Fitting an antibody to a halobacterial output domain

An acidic protein surface poses a chemical problem: its carboxylates give up water reluctantly, while the nonpolar groups between them offer only small patches to cover. Such a surface was presented by a halobacterial output domain-containing protein from Halorubraceae, and the binder was an antibody Fv. All structures and binding effects described here were computed, not measured.

Target sequence: MSVTATGHAESPSQAVVEAVAEREGVDPTDLTVPLYDAVDPEALDAVVQEALKYDDPSFRIEFRYYGYTISVSADGSVEVSETA

Starting binder: VH: EVQLQESGPSLVKPSQTLSLTCSVTGDSVTSDYWSWIRKFPGNKLEYMGYINIEGSTYYHPSLKSRISITRDTSKNQYYLQLNSVTTEDTATYYCASYSEIVWGAGTTVTVSS VL: DIVLTQSPATLSVTPGDSVSLSCRASQSVDFILHWYQQKSHESPRLLIKYASTLVSGIPSRFSGSGSGTDFTLSINSVETEDFGMYFCQQQFSKSETFGGGTKLEIK

Predicted structure:
């Protein structure tokens, strides 16, 4: 099952952590796997911020984190999907 | 409650390999990200690297050619090896848990002829 | 690497004073910043995790605030047991980094 999170997060990296924490049913600070082992959070934030300037509807970044497939769209929205 | 304890030699000669052990109790060494951190004389702290749940490692680029972090799941321990040490590697070495944000007591290693 | 700059380097206070210690990051670390106390010959003691969460067992006179690049550790009504070194740590990047520390000493 996938979850799309577009909450009040300050950055794409924060939005990813919040979306995964919601899926896990825990506080974001209780996650046991650092985002930085799955993706460079500085780079993720920078690339998404650039993509937002161009409003490219086909832009997305996909990676594995916390056992999920994570997809971040140009508008900063985050989709969390179960890995098959 | 997770507890970590460092062990190893207190004196190592230049050009040798520094080898330290972290013994973990209260959690499995396969259930978290486990790191090594060192504190130099003068209180500067340096993050050295980690071994993750799957056994994959990250090493700080400044140490990449000299550092190795490994584990032994049957002993519930993980290890630091630092090759070709110099006096600049004299420090107190700590092991630490990522998820619990807990440090060991530290072990002081002096690199001297 | 993300540089954490702590100020002041030394803070001399009288018991009962309230103080604030600063940690400034060279770039955003979101809220992934922790505060420690370390006394001579002891392991670091976690006080505040994730900028503002007080760790269980730590006195309520300790508090943390901030996000992004500017963080503050506050101690209300300092007690004699509080003097020692205080440092911050970021875990936002895999090259985690630490501040240079603030020494809190009795005046």
């Amino acid at each position: 099952m996938s979850v799309t999170a577009t909450g009040h997060a300050e950055s794409p990296s924060q939005a990813v952590v919040e979306a995964v924490a919601e899926r896990e049913g825990v506080d974001p600070t209780d996650l046991t796997v650092p985002l930085y082992d799955a993706v460079d959070p500085e780079a993720l934030d920078a690339v998404v911020q650039e993509a937002l300037k161009y409003d490219d509807p086909s832009f997305r970044i996909e990676f594995r984190y916390y056992g999920y497939t994570i997809s971040v769209s140009a508008d900063g929205s985050v989709e969390v999907s179960e890995t098959a | 409650e997770v507890q970590l304890q460092e062990s190893g030699p207190s004196l190592v000669k230049p050009s040798q390999t520094l080898s330290l052990t972290c013994s973990v109790t209260g959690d499995s060494v396969t259930s978290d990200y486990w790191s090594w951190i060192r504190k130099f004389p003068g209180n500067k702290l340096e993050y050295m690297g980690y071994i993750n749940i799957e056994g994959s490692t990250y090493y700080h680029p400044s140490l990449k050619s000299r550092i190795s972090i490994t584990r032994d799941t049957s002993k519930n321990q993980y290890y630091l090896q630092l090759n070709s040490v110099t006096t600049e590697d004299t420090a107190t070495y700590y092991c630490a848990s990522y998820s619990e944000i807990v440090w060991g007591a530290g072990t002081t290693v002096t690199v001297s002829s | 690497d993300i540089v954490l700059t702590q100020s002041p380097a030394t803070l001399s206070v009288t018991p009962g004073d309230s103080v604030s210690l600063s940690c400034r990051a060279s770039q955003s670390v979101d809220f992934i910043l922790h505060w420690y106390q370390q006394k001579s010959h002891e392991s670091p003691r976690l006080l505040i995790k994730y900028a503002s969460t007080l760790v269980s067992g730590i006195p309520s006179r300790f508090s943390g605030s901030g996000s992004g690049t500017d963080f503050t550790l506050s101690i209300n009504s300092v007690e004699t047991e509080d003097f020692g070194m205080y440092f911050c740590q970021q875990q936002f990047s895999k090259s985690e980094t630490f501040g240079g520390g603030t020494k809190l000493e009795i005046k």

The prefixes H: and L: mark the binder's heavy and light chains, each numbered sequentially, and unprefixed residues belong to the target. Each variant was built on and compared with the incumbent, the best design up to that point.

The first replacement, H:p.Ile53Leu, altered a CDR-H2 residue that grazed Val33. Predicted affinity fell. Leucine made no steady contact, perhaps because its different branching suited this edge of the site less well.

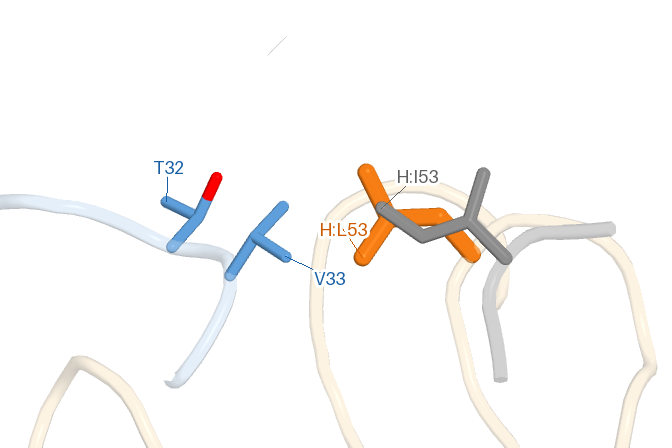
H:p.Ile53Leu near Thr32 and Val33, with the old side chain gray, the new one orange and target residues blue. Here and below, any dashes link polar atoms that lie close in one sampled model; the text follows the consensus of the predictions, so the two can differ.

Next, H:p.Thr30Ser changed a CDR-H1 residue with no steady target contact, and L:p.Ser93Thr changed a CDR-L3 residue that brushed Tyr36 and Glu42. The prediction amounted to a large setback. No reliable binding pose emerged, and the sparse original contacts did not explain why.

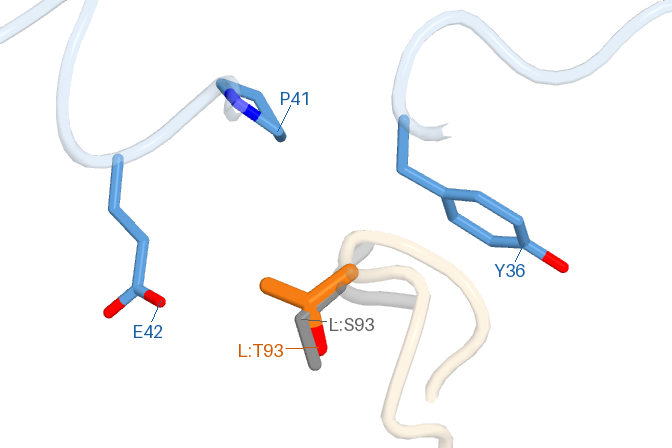
L:p.Ser93Thr, superimposed on the incumbent's pose, near Tyr36, Pro41 and Glu42.

L:p.Lys94Arg exchanged a CDR-L3 lysine that lay against Tyr36. This variant was predicted to associate more readily and became the incumbent. Arginine kept the packing while adding a hydrogen bond to the Tyr36 backbone and a salt bridge to Asp37. Its broad guanidinium group probably served both partners better than lysine's single amino group could.

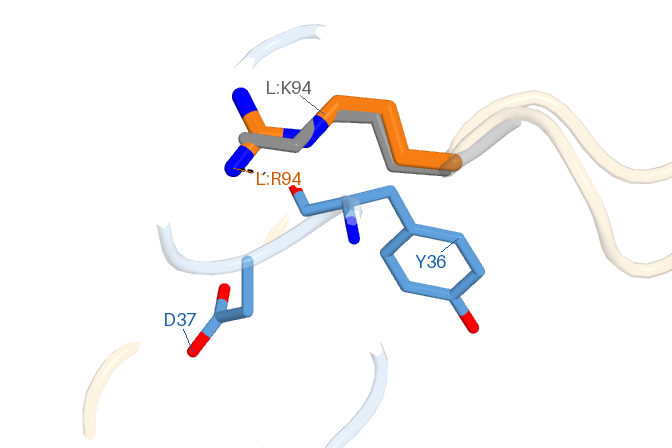
L:p.Lys94Arg beside Tyr36 and Asp37.

H:p.Tyr98Gly removed a CDR-H3 ring that rested on Thr32 and Pro34. The model indicated a greatly weakened interface, and it found no dependable pose. Glycine presumably left that patch uncovered and may also have loosened the binder's loop.

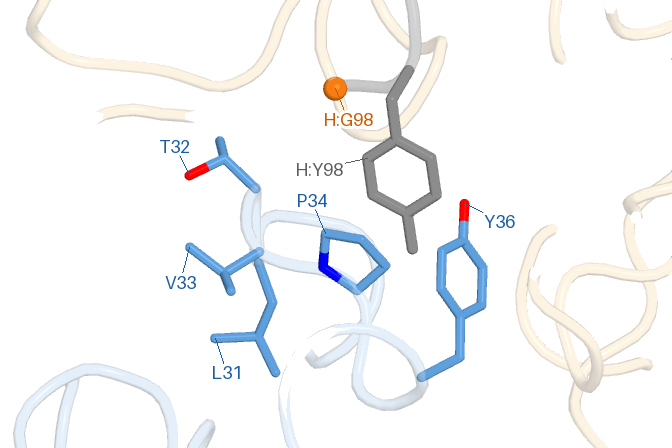
H:p.Tyr98Gly beside the target stretch from Leu31 to Tyr36.

L:p.Asp30Asn was paired with L:p.Thr53Ile. The CDR-L1 aspartate hydrogen-bonded to Ser11 and Ser13 but lay near the like charge of Asp45, while the CDR-L2 threonine had no steady contact. With both introduced, predicted affinity held about steady, and the incumbent stayed. Asparagine kept both bonds without the charge and packed on Gln14, and isoleucine reached Thr29. These apparently favorable contacts brought no net gain.

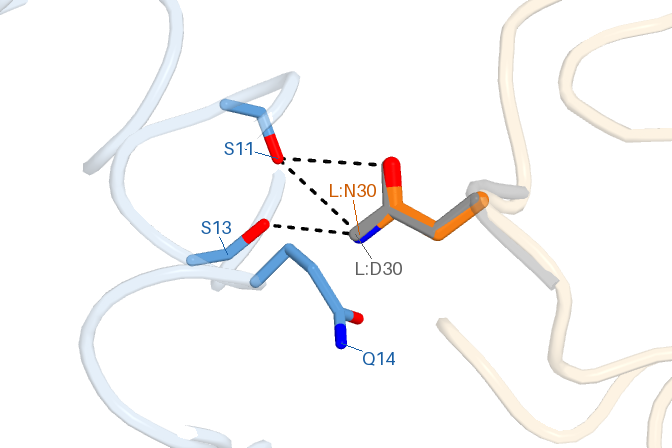
L:p.Asp30Asn near Ser11, Ser13 and Gln14.

H:p.Tyr33Ile was combined with L:p.Gln91Asn. The CDR-H1 tyrosine packed on Val33, Pro34 and Asp37 and hydrogen-bonded to the last, whereas the CDR-L3 glutamine only skimmed Tyr36. In this binder, the pair sharply reduced predicted binding. Isoleucine lost Val33 and the hydrogen bond, asparagine still skimmed Tyr36, and L:Phe92 lost contact with Glu42. Either replacement could have been responsible.

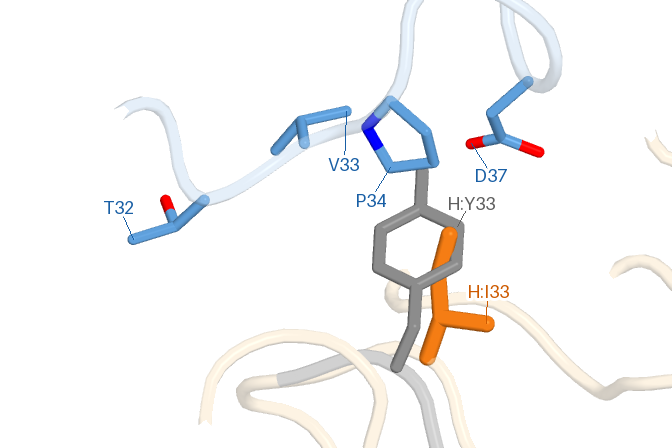
H:p.Tyr33Ile near Thr32, Val33, Pro34 and Asp37.

The binder was then modified through H:p.Tyr33Ile alone, removing the same tyrosine. Predicted affinity was about unchanged, and the replacement was not kept. Isoleucine still covered Pro34 and Asp37, and H:Asn52 now packed on Asp37, which perhaps offset the loss of the hydrogen bond and the L:Arg94 salt bridge. The preceding setback therefore seemed to stem from L:p.Gln91Asn or from the combination.

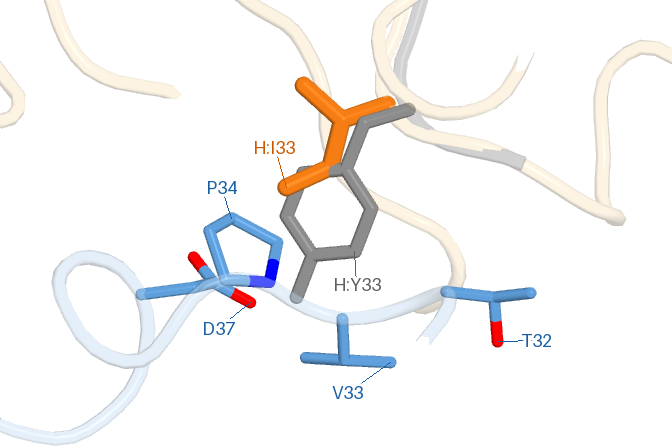
The single replacement H:p.Tyr33Ile beside Val33, Pro34 and Asp37.

L:p.Ile32Tyr changed a CDR-L1 residue lacking steady target contact, and L:p.Gln91Leu revisited the glutamine at the edge of Tyr36. The computed result was an improvement, and both were carried forward. Tyrosine just reached Val17 and leucine only brushed Tyr36, while H:Ser99 packing on Thr32 and L:Phe31 packing on Gln14 were lost. These contacts did not explain the gain, although better packing within the binder might have contributed.

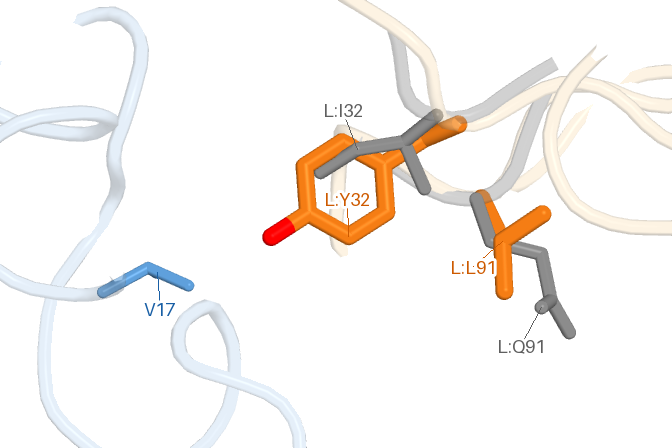
L:p.Ile32Tyr and L:p.Gln91Leu, shown with Val17.

L:p.Phe92Lys and L:p.Arg94Tyr replaced two CDR-L3 residues, the ring lying on Pro41 and Glu42 and the arginine holding Tyr36 and Asp37. The variant was predicted to associate far less readily. It had no convincing pose. Moving the positive charge apparently could not make up for disturbing both sets of contacts.

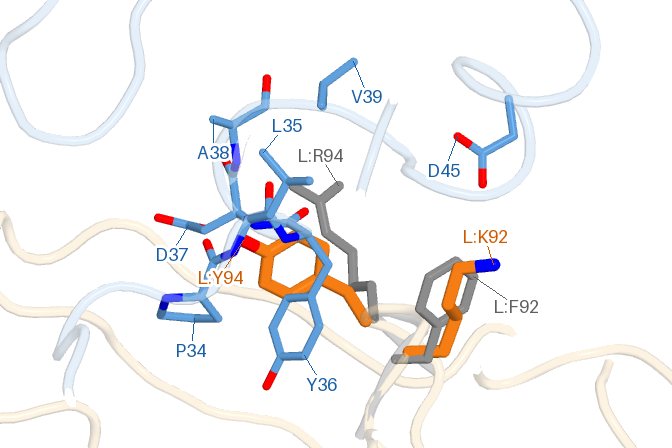
L:p.Phe92Lys and L:p.Arg94Tyr, superimposed on the incumbent's pose, near Tyr36, Asp37 and Asp45.

L:p.Arg94Leu changed only the arginine that engaged Tyr36 and Asp37. According to the model, this severely weakened the interface, again leaving no trustworthy pose. Leucine offered neither charge nor a side-chain hydrogen-bond donor. Since lysine had been serviceable and arginine better, the position appeared to need a long, basic side chain.

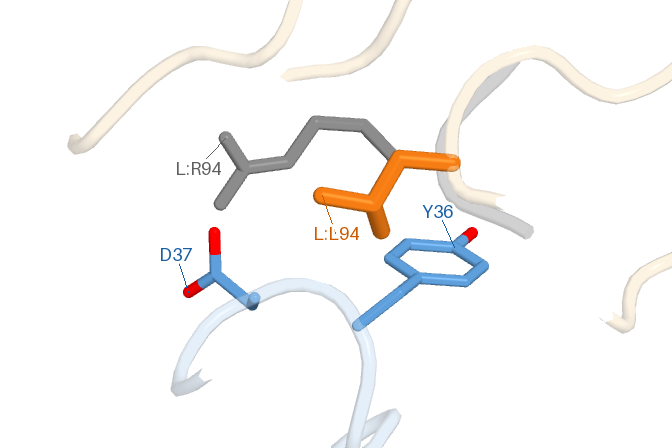
L:p.Arg94Leu, superimposed on the incumbent's pose, beside Tyr36 and Asp37.

H:p.Ser99Leu enlarged a CDR-H3 residue that by now only grazed Thr32, and L:p.Phe92Ala removed the ring over Pro41 and Glu42. With these introduced, predicted affinity fell steeply. Leucine packed on Thr32, but alanine scarcely reached Tyr36 and Pro41. The pose shifted, H:Tyr98 left Thr32, and the L:Arg94 salt bridge broke. Lost aromatic cover or crowding by leucine could each have been the cause.

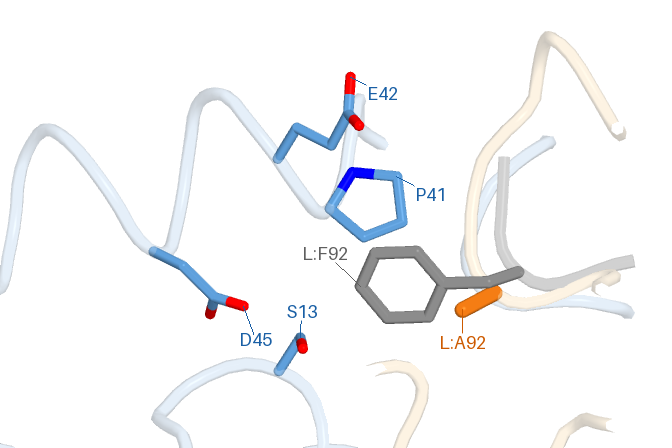
L:p.Phe92Ala near Ser13, Pro41, Glu42 and Asp45.

H:p.Tyr98Pro returned to the ring on Thr32 and Pro34. This replacement greatly reduced predicted binding. Proline made no steady contact, and the L:Arg94 salt bridge disappeared. Because flexible glycine and rigid proline both fared badly, the missing tyrosine side chain was the likeliest common cause.

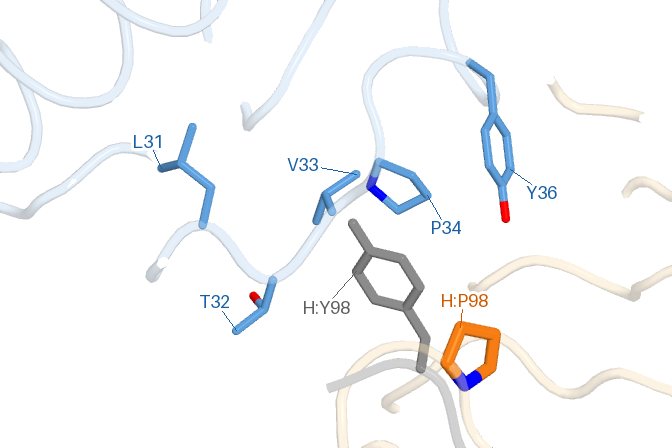
H:p.Tyr98Pro near Thr32, Val33 and Pro34.

H:p.Tyr50Phe deleted the hydroxyl of a CDR-H2 residue that packed on Tyr36 and Asp37 and hydrogen-bonded to the latter, while H:p.Tyr98Arg replaced the ring on Thr32 and Pro34. Through these changes, expected affinity dropped markedly. Phenylalanine retained only Tyr36. Arginine packed on Pro34 and hydrogen-bonded to Tyr36 but lost Thr32, and the L:Arg94 salt bridge vanished. Asp37 thus lost two polar partners, a plausible cost, though neither replacement was tested alone.

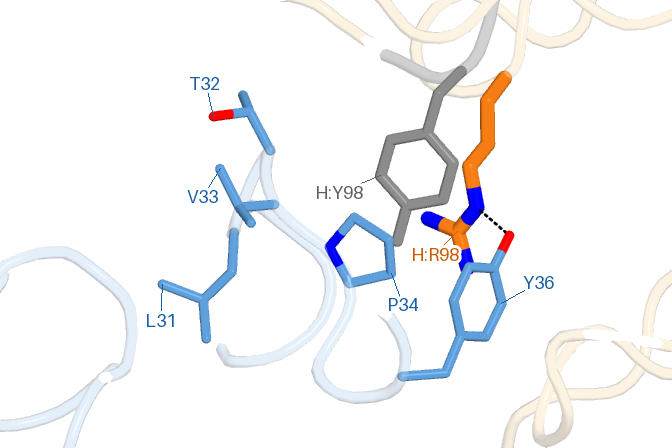
H:p.Tyr98Arg near Thr32, Pro34 and Tyr36.

L:p.Phe31Thr and L:p.Tyr50Leu removed two rings, one in CDR-L1 over Pro28 and Thr29 and one in CDR-L2 over Thr29. The computed outcome was a large setback. Leucine still packed on Thr29, but threonine made no steady contact. L:Lys49 gained a salt bridge to the target's Asp30, which apparently did not repay the lost aromatic surface.

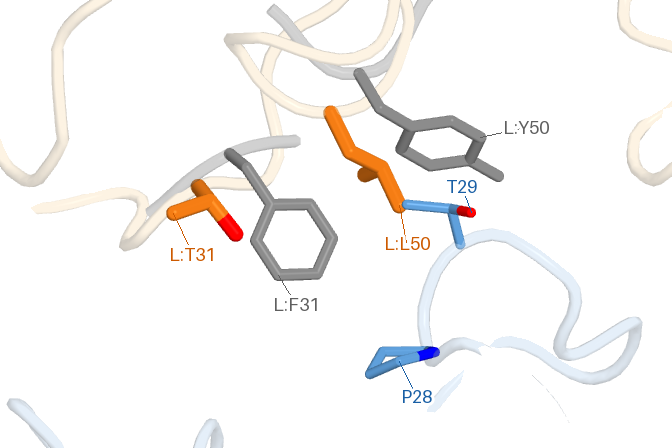
L:p.Phe31Thr and L:p.Tyr50Leu beside Pro28 and Thr29.

L:p.Asp30Asn was paired with L:p.Phe31Tyr. In this incumbent the aspartate only brushed Gln14, and the phenylalanine covered Pro28 and Thr29. The variant was predicted to associate more readily, and both replacements were kept. Asparagine packed on Gln14 and hydrogen-bonded to it, while tyrosine retained Thr29 but not Pro28. A neutral amide may have suited this acidic target, but its earlier pairing had brought no gain, so neither replacement could take sole credit.

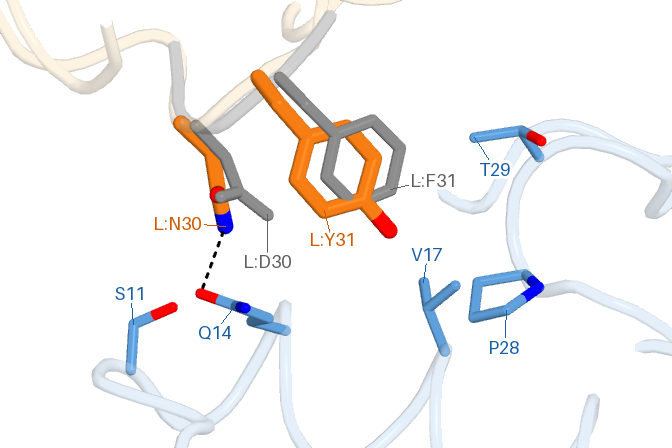
L:p.Asp30Asn and L:p.Phe31Tyr near Gln14, Pro28 and Thr29.

This variant was the best overall, with a confidently modelled interface and predicted binding far better than at the start. It carried L:p.Asp30Asn, L:p.Phe31Tyr, L:p.Ile32Tyr, L:p.Gln91Leu and L:p.Lys94Arg, and its heavy chain was unchanged.

Final binder: VH: EVQLQESGPSLVKPSQTLSLTCSVTGDSVTSDYWSWIRKFPGNKLEYMGYINIEGSTYYHPSLKSRISITRDTSKNQYYLQLNSVTTEDTATYYCASYSEIVWGAGTTVTVSS VL: DIVLTQSPATLSVTPGDSVSLSCRASQSVNYYLHWYQQKSHESPRLLIKYASTLVSGIPSRFSGSGSGTDFTLSINSVETEDFGMYFCQQLFSRSETFGGGTKLEIK

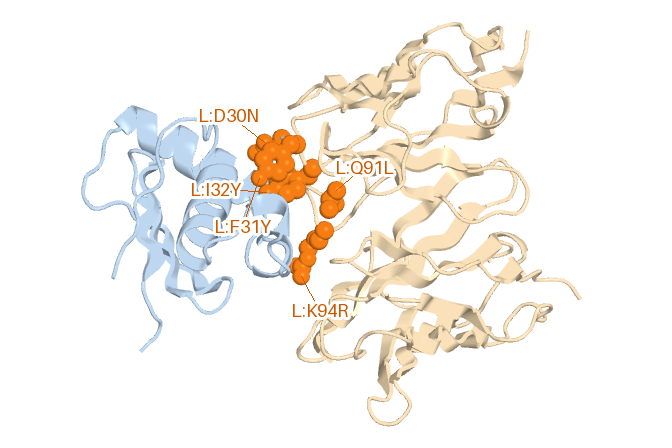
The final complex, with the target pale blue, the binder pale orange and side chains differing from the start as orange spheres.

The predictions favored polar partners gathered around Tyr36 and Asp37, with aromatic cover on either side. Arginine was preferred at L:94, supported by hydrogen bonds from H:Tyr50 and H:Asn52 to Asp37 and from L:Glu96 to Tyr36. H:Tyr33 also bonded to Asp37, but isoleucine was tolerated there. Tyrosine at H:98 suited Thr32 and Pro34. On evidence from paired changes, rings were also favored at L:92 over Pro41 and Glu42 and at L:31 and L:50 over Thr29, as were asparagine at L:30 and tyrosine at L:32 with leucine at L:91. The changes to avoid were removing the positive charge at L:94, shrinking H:Tyr98, and giving up aromatic cover for an extra contact elsewhere.